Changing a minibinder against a response regulator receiver domain

The surface covered by the binder is a helical face with neighbouring loops, where exposed hydrophobic side chains lie among charged ones. It belongs to a response regulator receiver domain-containing protein from Chitinophagaceae. All structures here are computed, and the effect of each change is inferred from them, not measured.

The target sequence is MRSGPWHILLIDDDDVTNFLSREMLRLSVPDAVVVAMQNGREALDFLQNGLRGQDTLPDIILLDINMPVMDGWDFLEGFDKLKSSADPQILDAISIFMFTSSVYYEDMNKAKSFPSVRNIFSKPLDENRISEILESSSR

The 93-residue starting binder is MEEIREAIEELKRIVREGRERGPGRPPSDADVREVIKLFIEVSRKIQELYRDADVDEEERERYREMLREVRQLTRVFMRSEERQREEEERRRR

Predicted structure:
């Protein structure tokens, strides 16, 4: 169990979704530190800075599957590369939950190839989903 | 359909009331919860109607327009909330 607040990174190109998720998290987990990124490249840069000590690494990543240019799957590949370039156990503690408008079996199967992905959920984020995410990420 | 229109009108009311509260006064947690609730309910209902096999493409486009309106109203609320929180922080006690 972490001794400080949950650090949650939102990755979604949709500003409305990011707003709703950020506010739902604020209302449900008021001491959580939430950072939102609108694309996968920006998010990978944020993680890289965290590995250099310039930003706090998240405990939880909420990741949109369908994003332009660098989709959620592309982000996961970049994430795996970051894991191999640093102390390999630093990023292993991060739990990733993917979000999509509709959950398809193909997405569920593909997610199995990424050990950091804990689950795939449909949008939007609500209080029940937050509870599941925190329970799944707790020790 | 009537439930969707009612929800859109309620969202418009919340946005208008937010502007009338004055500078540096972010919306209450109750208002934020209501915006989130309305967005979720309306979006889910529109998606159900959109996926109905009996709906033609013209009506599907109408549902897409309604969803865009809901999203735009939410965006207005979002931007207003951000400005008012920034002003609150600058007014330091």
């Amino acid at each position: 169990m972490r001794s400080g607040p949950w650090h949650i990174l939102l990755i979604d190109d949709d500003d409305v979704t990011n707003f709703l998720s950020r506010e739902m998290l604020r209302l449900s987990v008021p001491d959580a530190v939430v950072v939102a990124m609108q694309n996968g490249r920006e998010a990978l840069d944020f993680l890289q800075n965290g590995l250099r000590g310039q930003d706090t690494l998240p405990d939880i990543i909420l990741l949109d599957i369908n994003m332009p240019v660098m989709d959620g799957w592309d982000f996961l590949e970049g994430f795996d590369k970051l894991k191999s370039s640093a102390d390999p156990q630093i990023l292993d503690a991060i739990s990733i939950f993917m979000f999509t408008s509709s959950v398809y079996y193909e997405d569920m199967n593909k997610a199995k190839s990424f050990p950091s992905v804990r689950n795939i959920f449909s949008k939007p984020l609500d209080e029940n989903r937050i509870s599941e995410i925190l329970e799944s990420s707790s020790r | 359909m009537e439930e969707i229109r009612e929800a859109i009108e309620e969202l418009k009311r919340i946005v208008r009331e937010g502007r009338e509260r004055g500078p540096g006064r972010p919306p209450s947690d109750a208002d934020v919860r209501e915006v989130i609730k309305l967005f979720i309910e309306v979006s889910r209902k529109i998606q159900e109607l959109y996926r109905d096999a009996d709906v033609d493409e013209e009506e599907r486009e109408r549902y897409r327009e309604m969803l865009r309106e809901v999203r735009q109203l939410t965006r207005v609320f979002m931007r207003s909330e951000e400005r008012q929180r920034e002003e609150e922080e600058r007014r330091r006690r």

The binder's second and third helices lie across target V16, F19, L20, M24 and L27, with the second also reaching target P124. Around this patch sit the target's acidic D14, D15, E23 and E127 and its basic R26. Each mutant is made from, and compared with, the best design so far, called the baseline. Changes are always in the binder.

The first mutant is I36L, in the second helix, where isoleucine rests against target E23 and M24. Predicted binding is about the same. Leucine keeps these partners and adds target L20, while a hydrogen bond from binder R51 to target S102 gives way to one from binder Q47 to the target K123 backbone. Either hydrophobic shape seems to fit.

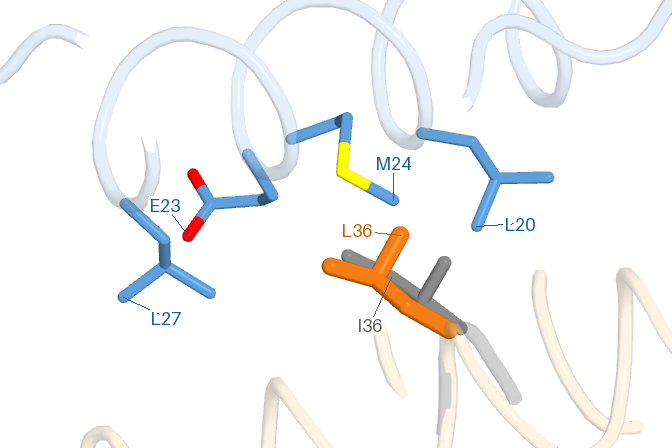
I36L near target L20, E23, M24 and L27, with the old side chain gray, the new one orange and target residues blue. Dashes in these pictures mark polar contacts in a single prediction; the text follows the consensus of the predictions, so the two can differ.

M78K replaces a third-helix methionine that touches target D15 and F19. It leaves predicted binding essentially unchanged. Lysine loses D15 but still meets F19, probably because its long carbon chain can stand in for methionine.

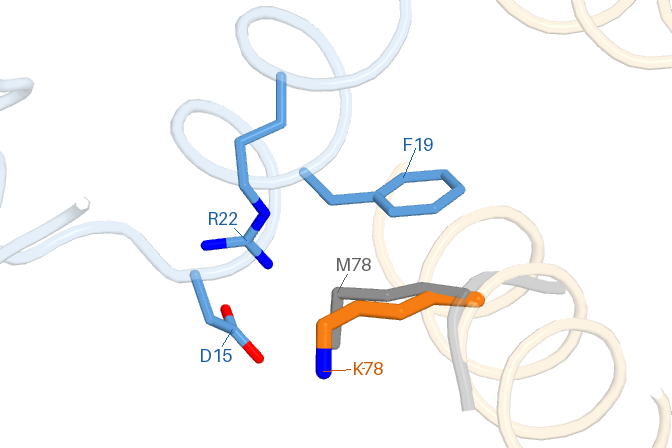
M78K with target D15, F19 and R22.

V32I enlarges a second-helix valine lying against target E23. Predicted binding holds level. Isoleucine touches the same residue, so the extra carbon appears tolerated but finds no new partner.

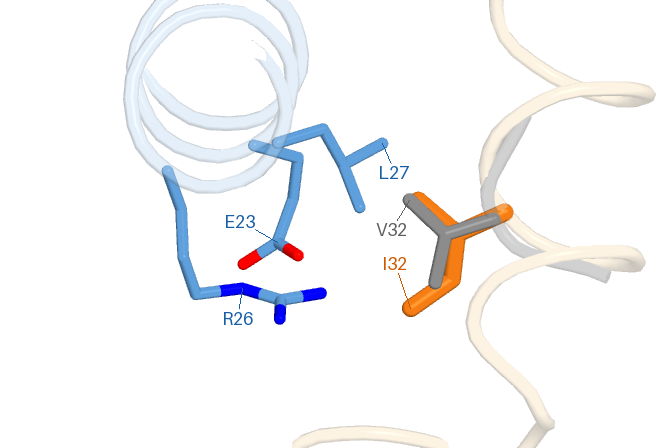
V32I with target E23, R26 and L27.

Next along that helix, R33F replaces an arginine that leans on target L27 and forms a salt bridge with target E127. Predicted binding is weaker. Phenylalanine keeps L27 but cannot pair with the acid. A rigid, uncharged ring may suit this partly polar edge less well than a flexible arginine.

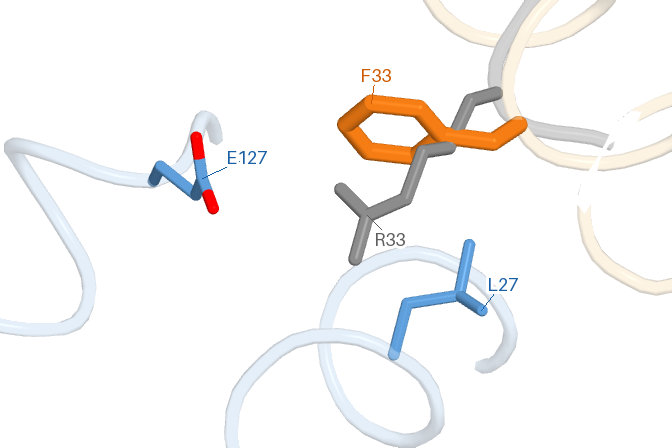
R33F with target L27 and E127.

V32A, I36M and F77I come together. The old residues touch target E23, target E23 and M24, and, from the third helix, target F19, respectively. This mutant has weaker predicted binding. Methionine keeps its predecessor's partners and adds target L20, but A32 and I77 only graze theirs. Shrinking those side chains plausibly loosens the packing, though no change is isolated.

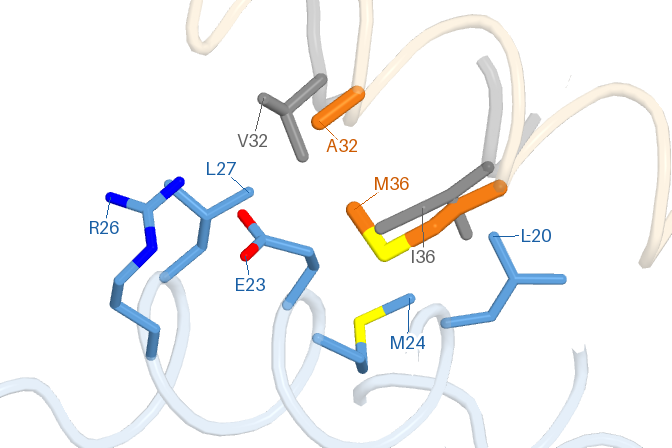
I36M and V32A with target L20, E23, M24, R26 and L27.

F39L removes a second-helix ring that covers target V16 and L20. Predicted binding hardly moves. Leucine retains only L20, while binder R71 picks up V16 and binder I36 reaches target F19. Such adjustments may make up for the smaller side chain.

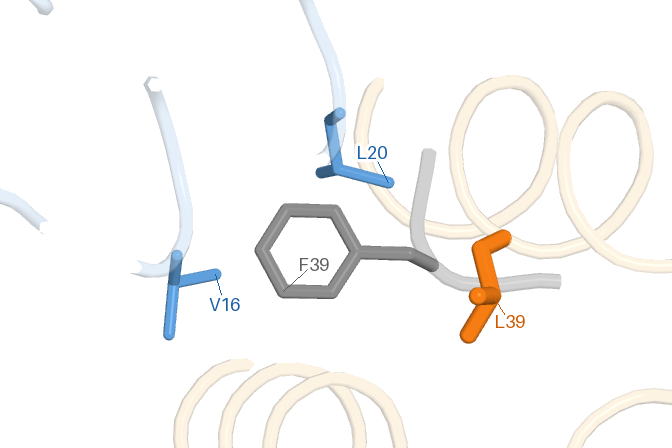
F39L with target V16 and L20.

The next mutant combines V32F, R33I and M78Y. Valine touches target E23, arginine target L27 and E127, and methionine target D15 and F19. Predicted binding is far weaker. The binder has no reliable placement on the target, so new contacts cannot be read. The added rings may crowd the interface, but that is a guess.

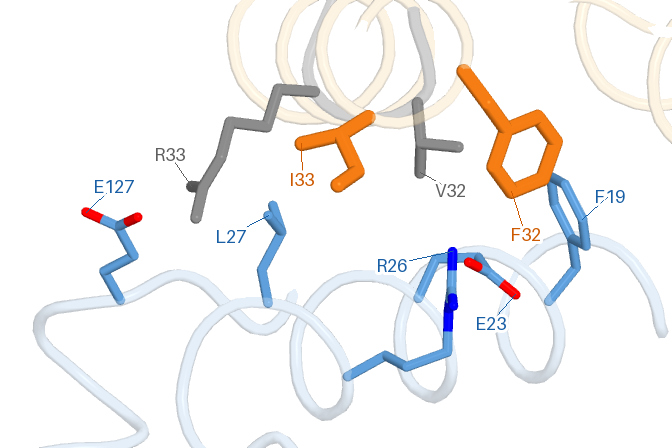
V32F and R33I with target F19, E23, R26, L27 and E127.

F39L returns with I40L and F77W, at positions that contact target V16 and L20, target P124, and target F19, respectively. Predicted binding weakens. L40 and W77 keep their partners, but L39 only brushes L20, and binder V32 and M78 lose target E23 and D15. Since F39L alone is neutral, the other changes or the combination probably disturb how the helices sit.

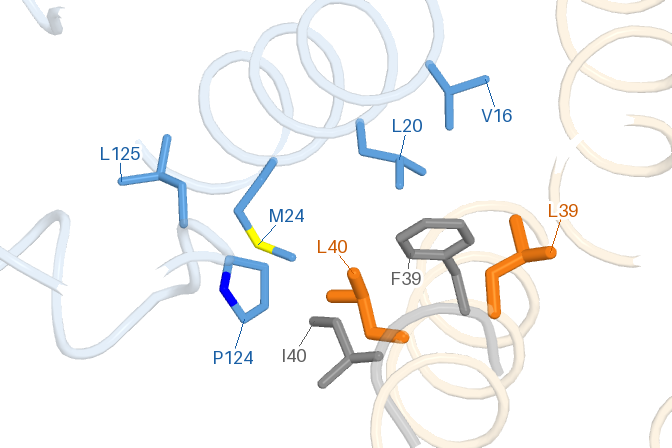
I40L and F39L with target V16, L20, M24, P124 and L125.

R33I, F39L and R71N alter the arginine at target L27 and E127, the ring over target V16 and L20, and a third-helix arginine paired with target D14. The result is much weaker predicted binding. I33 keeps L27, L39 keeps L20, and N71 scarcely reaches V16. Both arginine salt bridges vanish, as does the one from binder D29 to target R26. Losing charge pairs at both ends of the patch is a likely cause, though the shares cannot be separated.

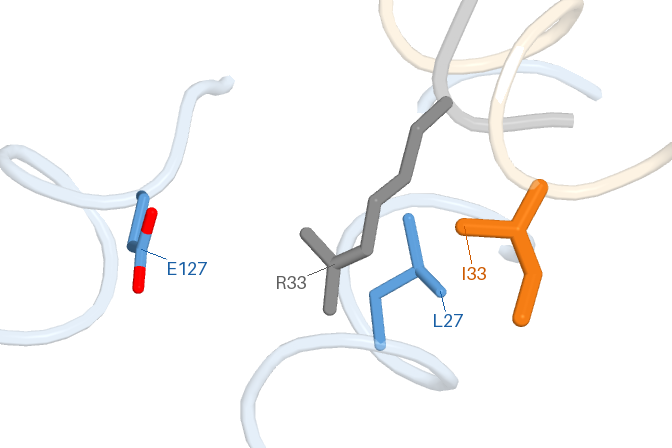
R33I with target L27 and E127.

E81V replaces a third-helix glutamate that sits close to the like-charged target E23. Predicted binding is stronger, and this mutant becomes the baseline. Valine settles against target F19, so the gain probably comes from trading repulsion for a well-fitting hydrophobic contact. Binder R33 loses its bridge to target E127, which suggests that this pair is dispensable and does not fully explain the R33F result.

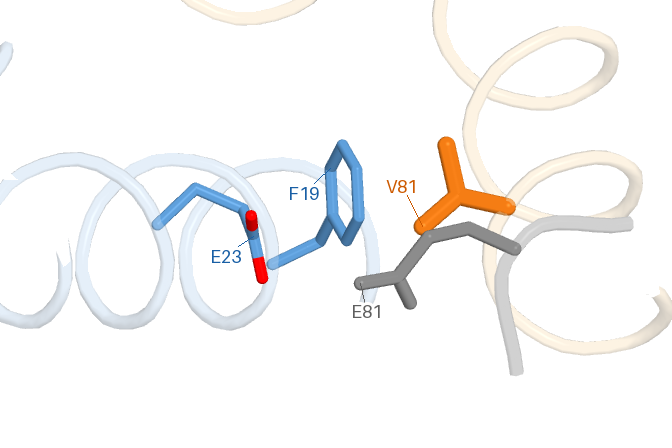
E81V with target F19 and E23.

V81I adds one carbon to the valine now touching target F19. Predicted binding is far weaker, and valine stays. Isoleucine makes no stable contact with the target, and binder V32 and I40 lose target E23 and D126. Removing the charge is evidently not enough. The fit may be too tight for a larger side chain, although the contacts do not fully explain so large a drop.

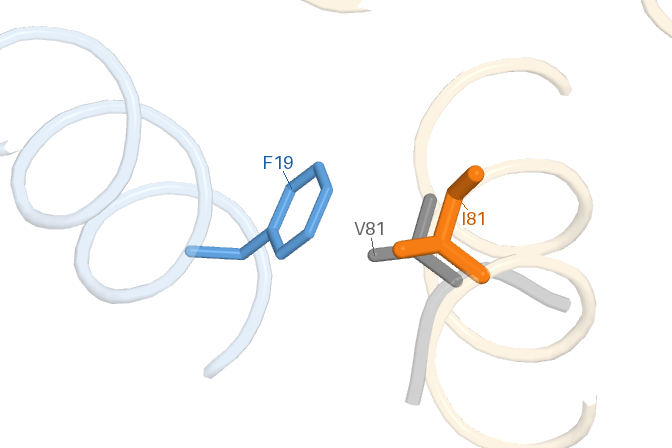
V81I with target F19.

I36L, F39H and E41A all fall in the second helix. Isoleucine touches target E23 and M24, phenylalanine covers target V16 and L20, and glutamate has no lasting target contact. Together they give stronger predicted binding, and all three enter the baseline. L36 adds L20, H39 touches only L20, and A41 stays out of contact. Binder S43 now meets target P124, and binder R44 hydrogen-bonds to target S122 and the K123 backbone. The helix may sit better against that loop, but no single change can take the credit.

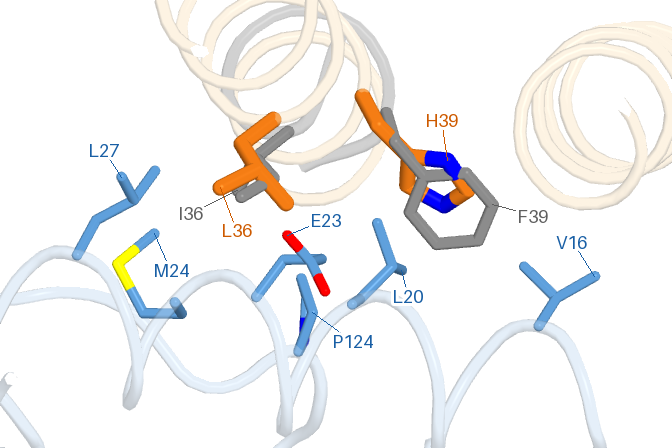
I36L and F39H with target V16, L20, E23, M24, L27 and P124.

I4V, M78K and E89A change the methionine on target D15 and F19 and two residues without regular target contacts, in the first and third helices. Predicted binding is comparable to the baseline. Lysine keeps both partners and forms a salt bridge with D15, while V4 and A89 remain out of contact. The charge pair may only repay the cost of taking lysine partly out of water.

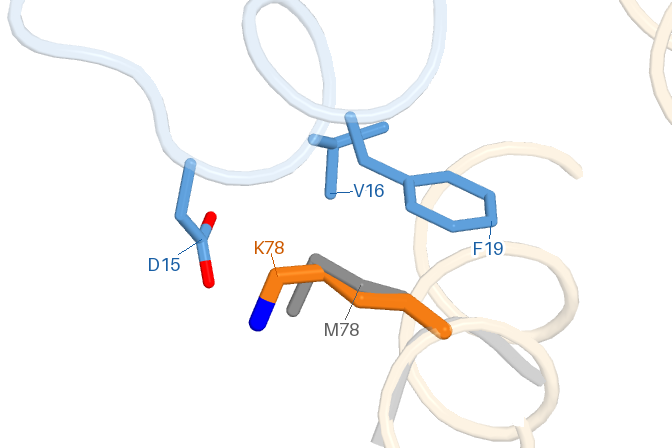
M78K with target D15, V16 and F19.

M78T puts threonine in place of that same methionine on target D15 and F19. Here predicted binding is weaker. Threonine keeps only F19, and binder T74 loses its contact with that ring. Lysine can give up D15 without penalty, so the likelier problem is that a short, branched side chain covers F19 less well.

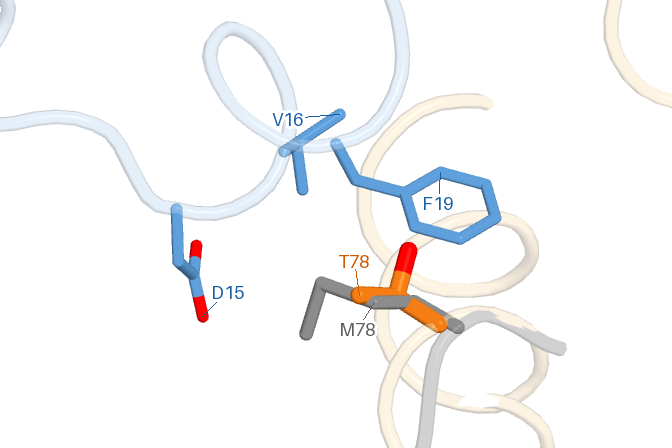
M78T with target D15, V16 and F19.

V32I, V70A and M78K change the valine on target E23, a third-helix valine with no consistent target contact, and the methionine on target D15 and F19. There is no clear difference in predicted binding. I32 keeps E23, A70 makes no stable contact, and K78 keeps its partners and again bridges to D15. This agrees with the tolerance seen for V32I and M78K separately.

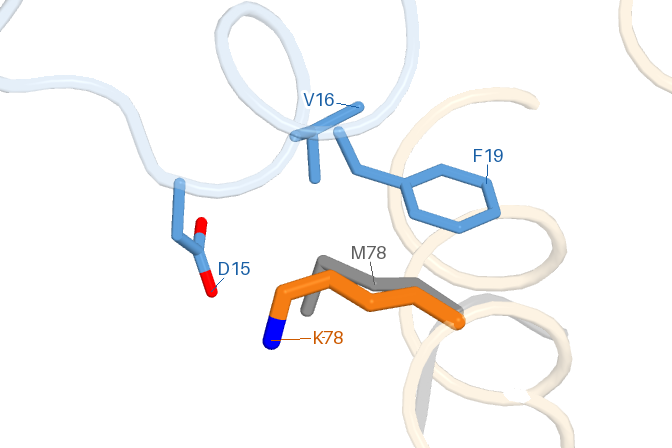
M78K with target D15, V16 and F19.

H39L, R75E and F77Y replace the histidine on target L20, a third-helix arginine that pairs with target D15 and touches target V16, and the ring on target F19. Predicted binding comes out weaker. L39 loses steady contact, E75 keeps only V16, and Y77 still meets F19. Placing an acid near target D14 and D15 is a plausible cause, but binder L36 and S43 also lose target L20 and P124, and the changes are not tested apart.

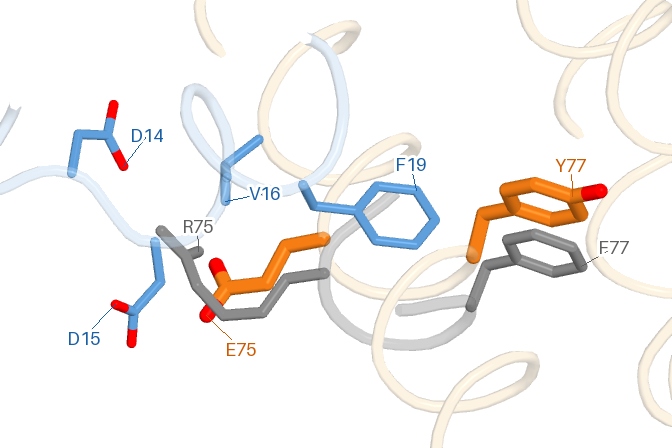
R75E and F77Y with target D14, D15, V16 and F19.

The best design overall carries I36L, F39H, E41A and E81V. Its modelled interface is confident, and its predicted binding is far stronger than that of the starting binder.

Its sequence is MEEIREAIEELKRIVREGRERGPGRPPSDADVREVLKLHIAVSRKIQELYRDADVDEEERERYREMLREVRQLTRVFMRSVERQREEEERRRR

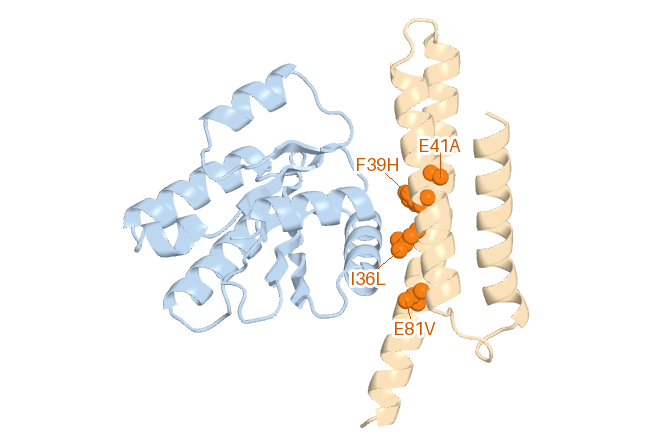
The final complex, with the target pale blue, the binder pale orange and side chains that differ from the start as orange spheres.

The predictions favor a binder that covers this target's hydrophobic patch with carefully sized side chains. Binder T74, F77, M78 and V81 surround target F19. Position 81 does best with valine, over both glutamate and isoleucine, and position 78 prefers a long, flexible methionine or lysine to threonine. Along the second helix, valine or isoleucine at 32 meets target E23, and leucine or isoleucine at 36 meets target M24. H39 contacts target L20, although its benefit is seen only in combination.

Around the rim, the favored design offers complementary charges: binder R71 and R75 to target D14 and D15, binder D29 to target R26, R44 to target D126, and R85 to target E23. Binder I40, S43, R44 and Q47 hold the target loop around K123 and P124, and arginine remains the preferred residue at 33, beside target L27. The predictions argue against an acid at 81 and phenylalanine at 33. Less certainly, since the evidence comes from combined changes, they also discourage replacing R71, R75 or F77, or making position 32 much smaller or larger.